# Nanobody design against ribosomal protein uL22

The target was the bacterial large ribosomal subunit protein uL22.

Target sequence: MQAVARQSFVRITPRKMRVVADIVRGKTCNQALSMLRFVPKAASPFLAKAIKAAVASATQQSDDPKFDPDTLRVSEIRVDEGVKMKRMRPRARGRADIRRRRTSHLTVRVSNQ

Starting nanobody, numbered sequentially like the target: EVQLVESGGGLVQPGGSLRLSCAASGFTSSFILMSWVRQAPGKGLEWIGRITSNGKINYNPSLQSLVTISRDNSKNTLYLQMNSLRAEDTATYYCARIGFYDDRLRRYWGQGTTVTVSS

The predicted pose of the binder on its target:
Amino acid sequence: MQAVARQSFVRITPRKMRVVADIVRGKTCNQALSMLRFVPKAASPFLAKAIKAAVASATQQSDDPKFDPDTLRVSEIRVDEGVKMKRMRPRARGRADIRRRRTSHLTVRVSNQ
Amino acid sequence: EVQLVESGGGLVQPGGSLRLSCAASGFTSSFILMSWVRQAPGKGLEWIGRITSNGKINYNPSLQSLVTISRDNSKNTLYLQMNSLRAEDTATYYCARIGFYDDRLRRYWGQGTTVTVSS
């Protein structure tokens, strides 16, 4: 059994997201969620949300009465660069007037295979 | 404090019908899965059926014609309708709930309700 959850346009940079993703990749979903409670990073709640969504999706998709969501592992985390969000200003010279707000597309796959 | 409380069990004649209830209280988040399971005296657990949060229901094929699972979201209650009851349906009936609590996947059981079908 496997399932995927996606979160688009997360207002966390891909670099910051990947740092936290590396901590939990390959862990069981419960281990990952427990670890994320103690990782004080802005990315942590987004990863926890995606893992929970993927677990719920796997449970919804399964027809096996003996399926146990506790057997699911975080088999893949993919972090892609999303659209850059700008606060536009009509001035060309002021660096403080242009802000790039990088976003991430987060894909989490859970599997018990 | 979270609780699952089954009710509606009792003595019923063969051929009769009964509706069991499983009332959930104290849960701060939705379930992902709820199930009905039974245990006849001296036997192991038998899975009856389950429902997901999105309303997908699966039944044990051997019981499918005899049982119906439903829920009332306004009362946070799961139901098991049983029809054409037989002596072999005598058992303790339990509900189970799987969901996230404190960001952990957890499984909760009720205390059970006993159904006796008198032959």

All structures and outcomes here were predicted rather than measured, and real binding may differ.

## CDR2 and CDR1

The first mutant changed K to Y at position 56 of the nanobody and scored far below the starting design, which remained the template for further changes. In CDR2, K56 had rested against target Q60, hydrogen-bonded to its backbone and formed a salt bridge with target D63. With tyrosine, the nanobody could not be placed reliably. A rigid, neutral ring was probably a poor substitute for a flexible, positive side chain beside this acidic loop.

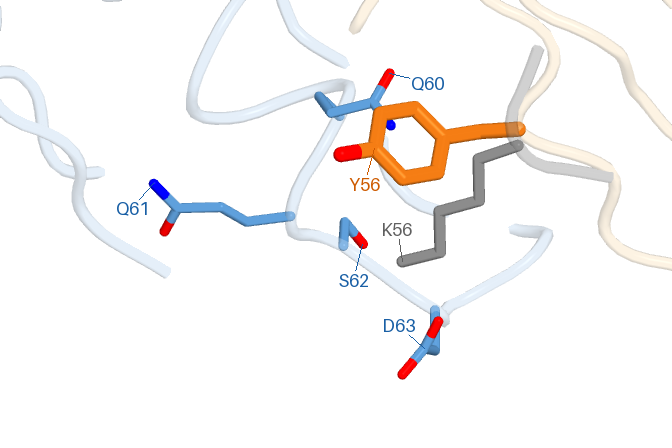
K to Y at position 56, overlaid on the earlier pose, with the old side chain in gray, the new in orange and target Q60 to D63 in blue. Here and below, any dashes link polar atoms that lie close in one sampled model; the description keeps to bonds found in a majority of the models.

Changing M to E at position 34, in CDR1, was predicted to be beneficial. Neither side chain made consistent contact with the target, so the contacts did not explain the gain. This mutant became the template.

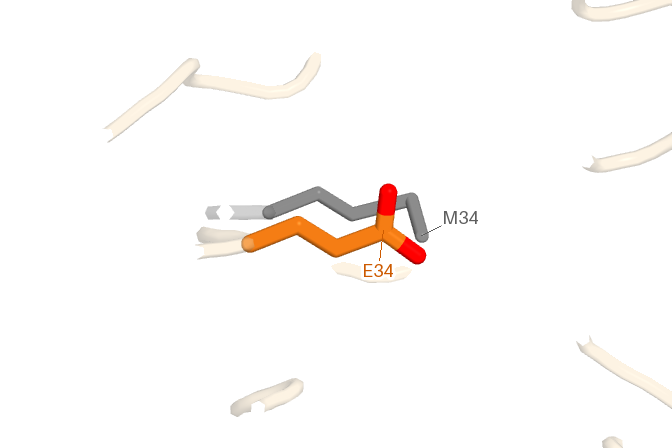
M to E at position 34, with no target residue near enough to draw.

## CDR3 and CDR2 against the target's helices and loop

With F to L at position 100, the modelled interface deteriorated sharply, and the template kept F100. Its ring had lain against target L33, K52 and V55, a largely nonpolar patch that could include the hydrocarbon stem of the lysine. The mutant had no dependable pose. Leucine is also hydrophobic, but its shorter, branched shape may not have reached across this surface.

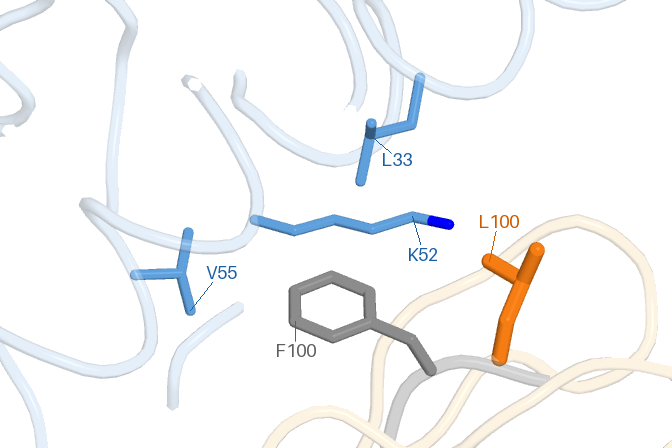
F to L at position 100, beside target L33, K52 and V55.

The next mutant combined R to Q at position 50, N to Q at position 58 and L to Q at position 105. The predicted effect was strongly negative, and none was kept. Nanobody R50 had hydrogen-bonded to the backbone of target T59 and S62, while N58 only grazed target S62 and D63. Nanobody L105 had nestled against target V55, P69 and D70. Lost hydrogen bonds or a polar amide in place of leucine could have mattered, but no clear pose emerged and no single change could be blamed.

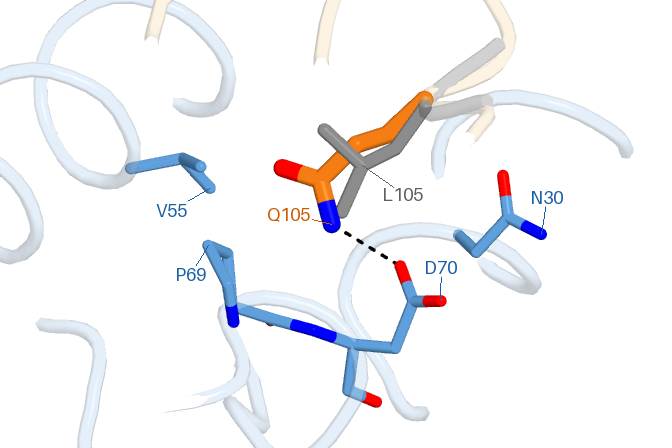
L to Q at position 105, with target N30, V55, P69 and D70.

On its own, L to M at position 105 scored below the template, so leucine stayed. Methionine preserved the backbone hydrogen bond to target N30 and the packing against V55, P69 and D70. It even added packing against N30, while nanobody N54 gained a hydrogen bond to target Q60. These contacts gave no reason for the decline, a reminder that extra contacts need not mean a better fit.

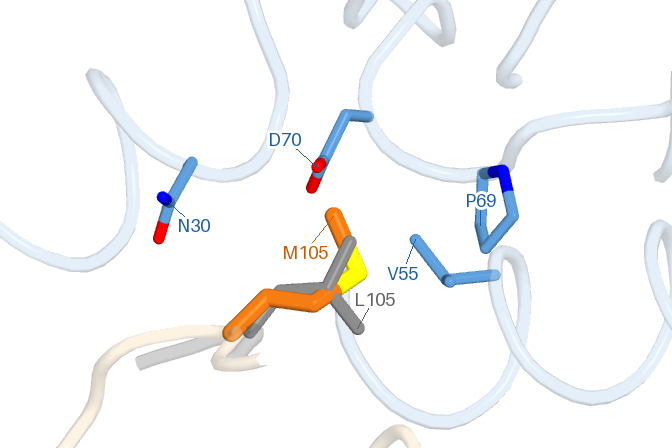
L to M at position 105, among target N30, V55, P69 and D70.

## Around target A56 and Q60

The modelled interface improved with I to L at position 32, and this CDR1 change joined E34 in the template. I32 had touched target A56 and T59, whereas L32 touched only A56. Nearby, however, nanobody T52 gained a hydrogen bond to target Q60, and K56 gained packing against the same residue. Moving the side chain's branch point may have let CDR2 settle better against the helix.

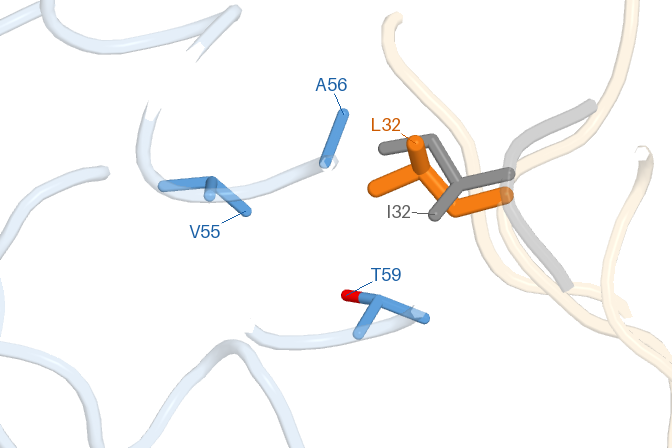
I to L at position 32, near target V55, A56 and T59.

A mutant carrying L to S at position 32, T to L at position 52 and I to T at position 57 was predicted to be deleterious and was set aside. The small serine lost contact with target A56. L52 still leaned on target Q60, but lacked threonine's hydrogen bond to it and its contact with T59. Position 57 made no lasting contact either way. The pose shifted, bringing nanobody F31 onto target A56 and framework V37 and L45 onto target P65, which suggested that L32 and T52 had helped set the orientation.

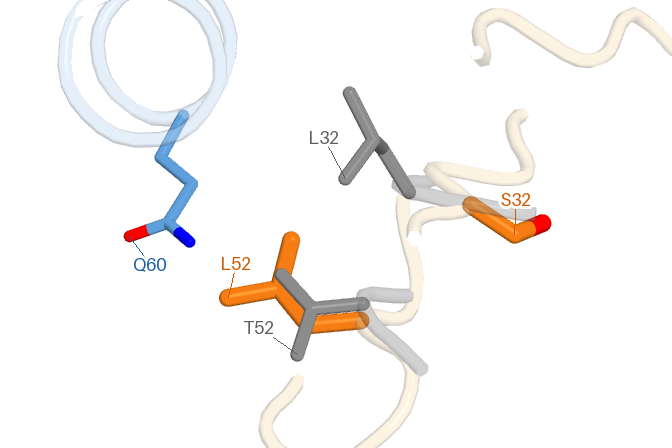
T to L at position 52 and L to S at position 32, with target Q60 and the old nanobody overlaid on the new pose.

## CDR3 near target R37, and the neighboring CDRs

For D to T at position 102, the predicted effect was negative, leaving the template unchanged. Both residues only brushed target R37. The adjacent nanobody D103 traded packing against R37 for packing against target K52, and nanobody K56 lost its packing on target Q60. Aspartate's charge may have suited this basic neighborhood even without close contact.

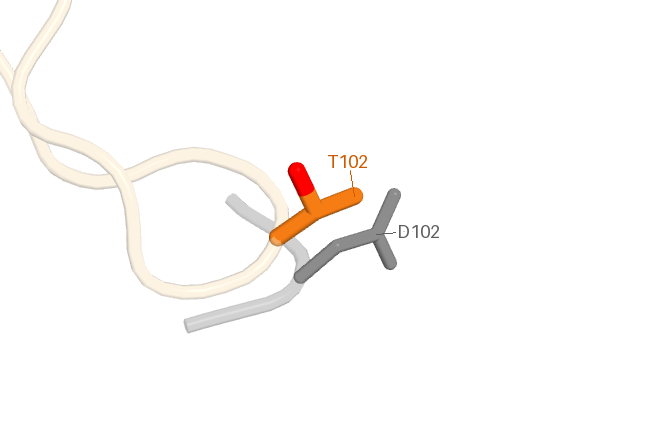
D to T at position 102, with no target residue within drawing range.

L to S at position 32 and T to L at position 52 then appeared with Y to V at position 101. This mutant also scored below the template and was dropped. Neither residue at position 101 engaged the target steadily. Again S32 lost target A56, L52 lost the hydrogen bond to target Q60, and the pose moved, this time costing nanobody R50 its bond to the backbone of target T59. The repetition cast suspicion on the shared pair of changes without separating them.

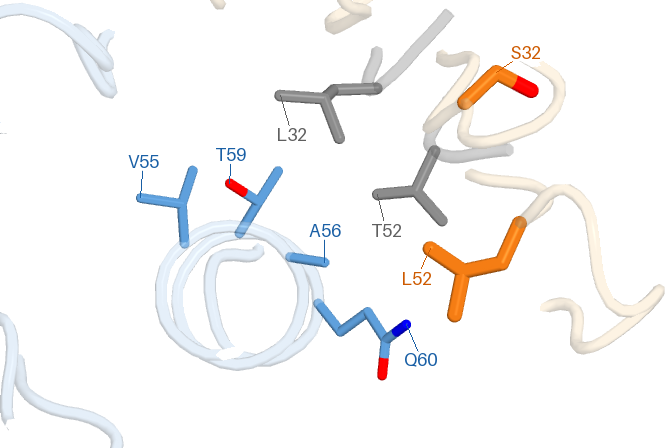
T to L at position 52 and L to S at position 32, with target V55, A56, T59 and Q60.

## Along the target's acidic loop

Together, R to I at position 50, K to Q at position 56 and R to S at position 107 were predicted to be highly deleterious, and the template stood. Nanobody R50 and K56 had hydrogen-bonded to the target backbone between T59 and D64, while K56 and R107 formed salt bridges with target D63 and D68, respectively. The mutant had no trustworthy placement, plausibly because it removed three positive charges facing an acidic loop.

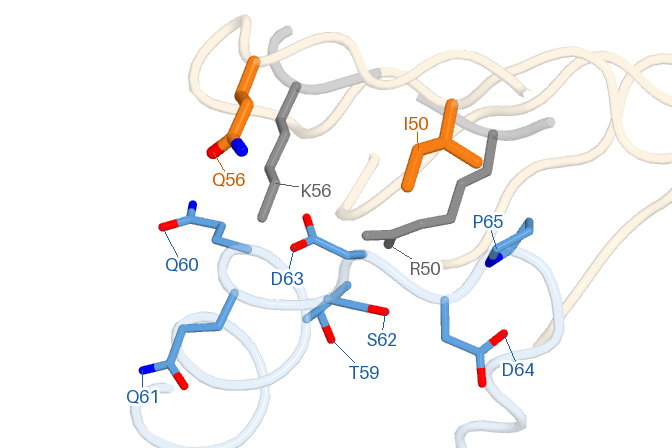
R to I at position 50 and K to Q at position 56, along target T59 to P65.

The modelled interface deteriorated with N to D at position 54, so asparagine was retained. N54 had sat against target Q60, which aspartate hardly reached. Q60 also lost its hydrogen bond with nanobody T52 and its packing with K56, and framework W47 lost contact with target K66. Since the two side chains are similar in size, the likelier cause was the added negative charge or the missing amide donor.

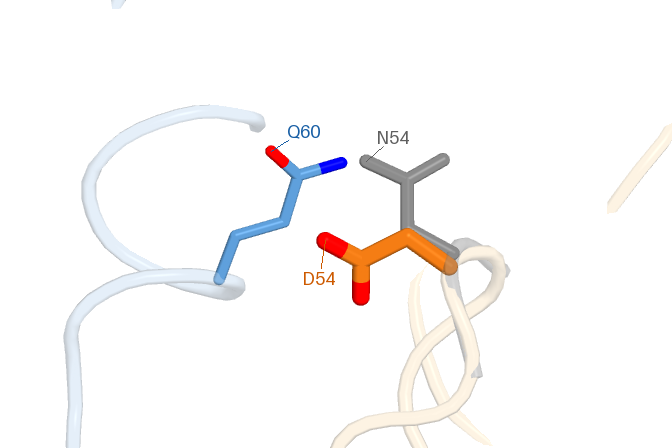
N to D at position 54, next to target Q60.

A mutant carrying R to N at position 50, F to M at position 100 and R to E at position 104 scored above the template and replaced it. N50 gave up arginine's hydrogen bonds to the backbone of target T59 and S62, but kept the one to D64 and added one to P65. Nanobody N58 now bonded to the S62 backbone, and nanobody L33 reached target F67. M100 kept contact with target L33 and K52, though not V55, perhaps because its unbranched chain could extend where leucine could not. R104 had only skimmed target N30 and S34, whereas E104 formed a salt bridge with target R37. This mutant alone could not show which change deserved the credit.

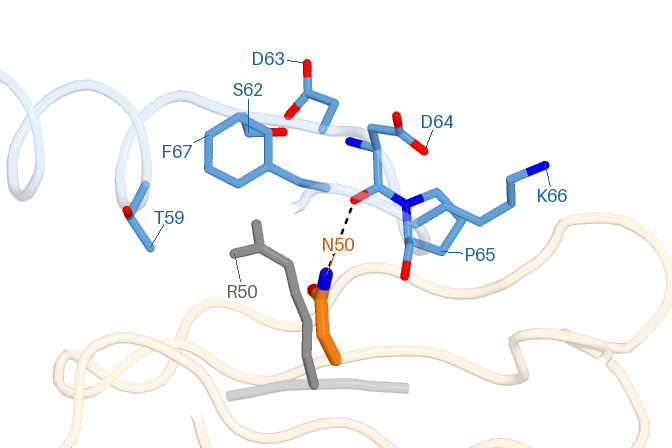
R to N at position 50, beside target T59 and S62 to F67.

The combination of L to I at position 33, N to D at position 54 and R to F at position 107 scored far below the new template and was discarded. Nanobody L33 had lain against target T59 and F67, N54 had touched target Q60, and R107 had paired with target D68. No convincing pose remained. D54 had already been unfavorable alone, and losing the salt bridge probably added to the damage.

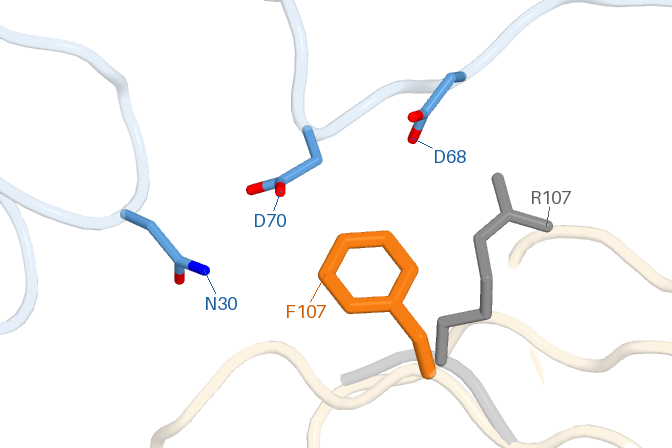
R to F at position 107, overlaid on the earlier pose, with target N30, D68 and D70.

## CDR3 charges and CDR2 polar residues

Changing E back to R at position 104 had a negative predicted effect, and E104 stayed. Arginine hydrogen-bonded to target S34, but replaced the salt bridge to target R37 with two positive charges close together. This reversal isolated position 104 and supported charge pairing as part of the earlier gain, while leaving the contributions of N50 and M100 unresolved.

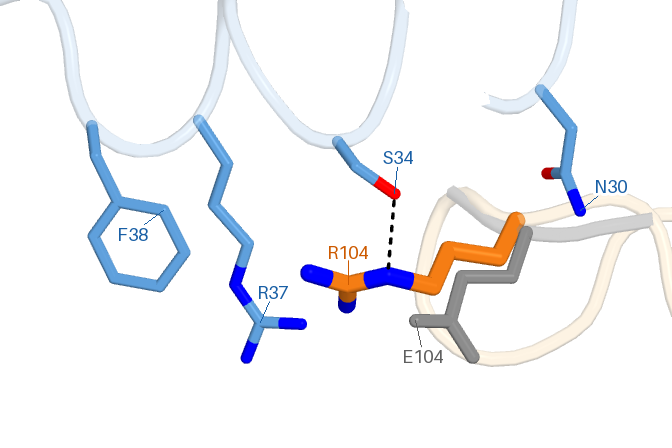
E to R at position 104, with target N30, S34, R37 and F38.

With T to F at position 52, I to P at position 57 and N to S at position 58, the modelled interface deteriorated severely, and the template was retained. Nanobody T52 had contacted target T59 and hydrogen-bonded to Q60, while N58 had bonded to the target S62 backbone and touched D63 and P65. The mutant's position was uncertain. Phenylalanine may have crowded the helix and serine fallen short of the loop. Although I57 had no regular target partner, proline could have distorted the CDR2 backbone.

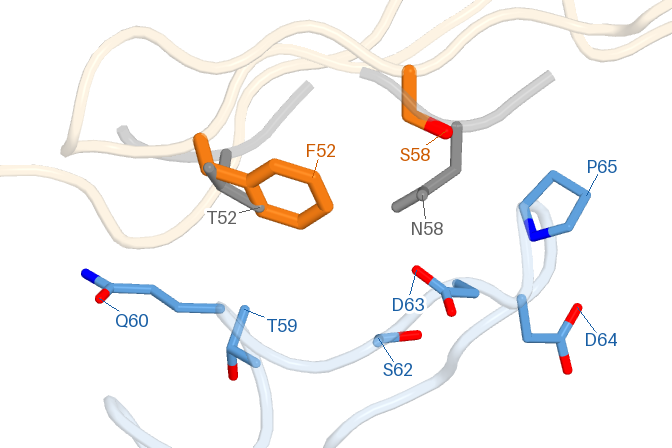
T to F at position 52 and N to S at position 58, with target T59, Q60 and S62 to P65.

R to I at position 107 was predicted to be strongly deleterious and was not adopted. Isoleucine could not replace arginine's salt bridge with target D68, and no reliable pose was found. Earlier replacements of R107 had come with other changes, so this was the clearest evidence that its long, positive side chain mattered.

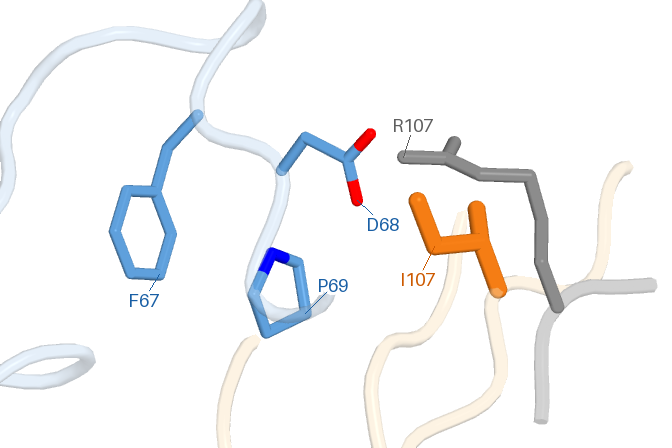
R to I at position 107, near target F67, D68 and P69.

## The whole interface

The best design was the template carrying L32, E34, N50, M100 and E104. It scored far above the starting nanobody, and its interface was predicted with confidence.

Final sequence: EVQLVESGGGLVQPGGSLRLSCAASGFTSSFLLESWVRQAPGKGLEWIGNITSNGKINYNPSLQSLVTISRDNSKNTLYLQMNSLRAEDTATYYCARIGMYDDELRRYWGQGTTVTVSS

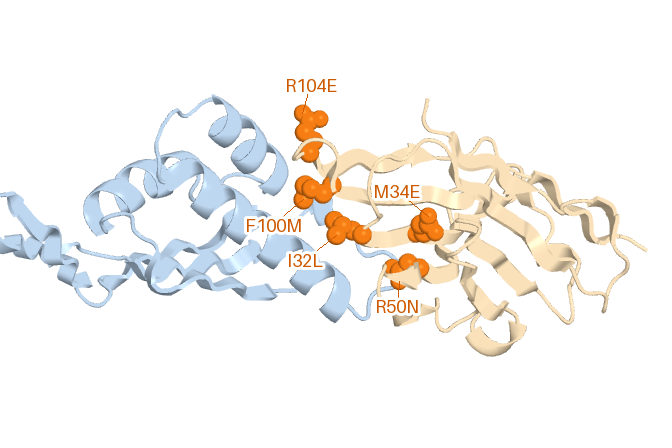
The final complex, with the target in pale blue, the nanobody in pale orange and side chains that differ from the start as orange spheres.

The predictions favored a binder whose charges complemented each part of the site: positive K56 and R107 facing target D63 and D68, and negative D103 and E104 facing target K52 and R37. Nonpolar contacts depended on shape, with leucine preferred at position 32 against target A56 and at position 105 against target V55 and P69. Position 100 accepted phenylalanine or, alongside other changes, methionine. In CDR2, the favored design used compact, neutral polar residues, with T52 and N54 at target Q60, and N50 and N58 bonding to the target's loop backbone.

The predictions argued against removing the positive charge at position 56 or 107, and against aspartate at 54, leucine at 100, threonine at 102, arginine at 104 and methionine at 105. They also disfavored pairing serine at 32 with leucine at 52.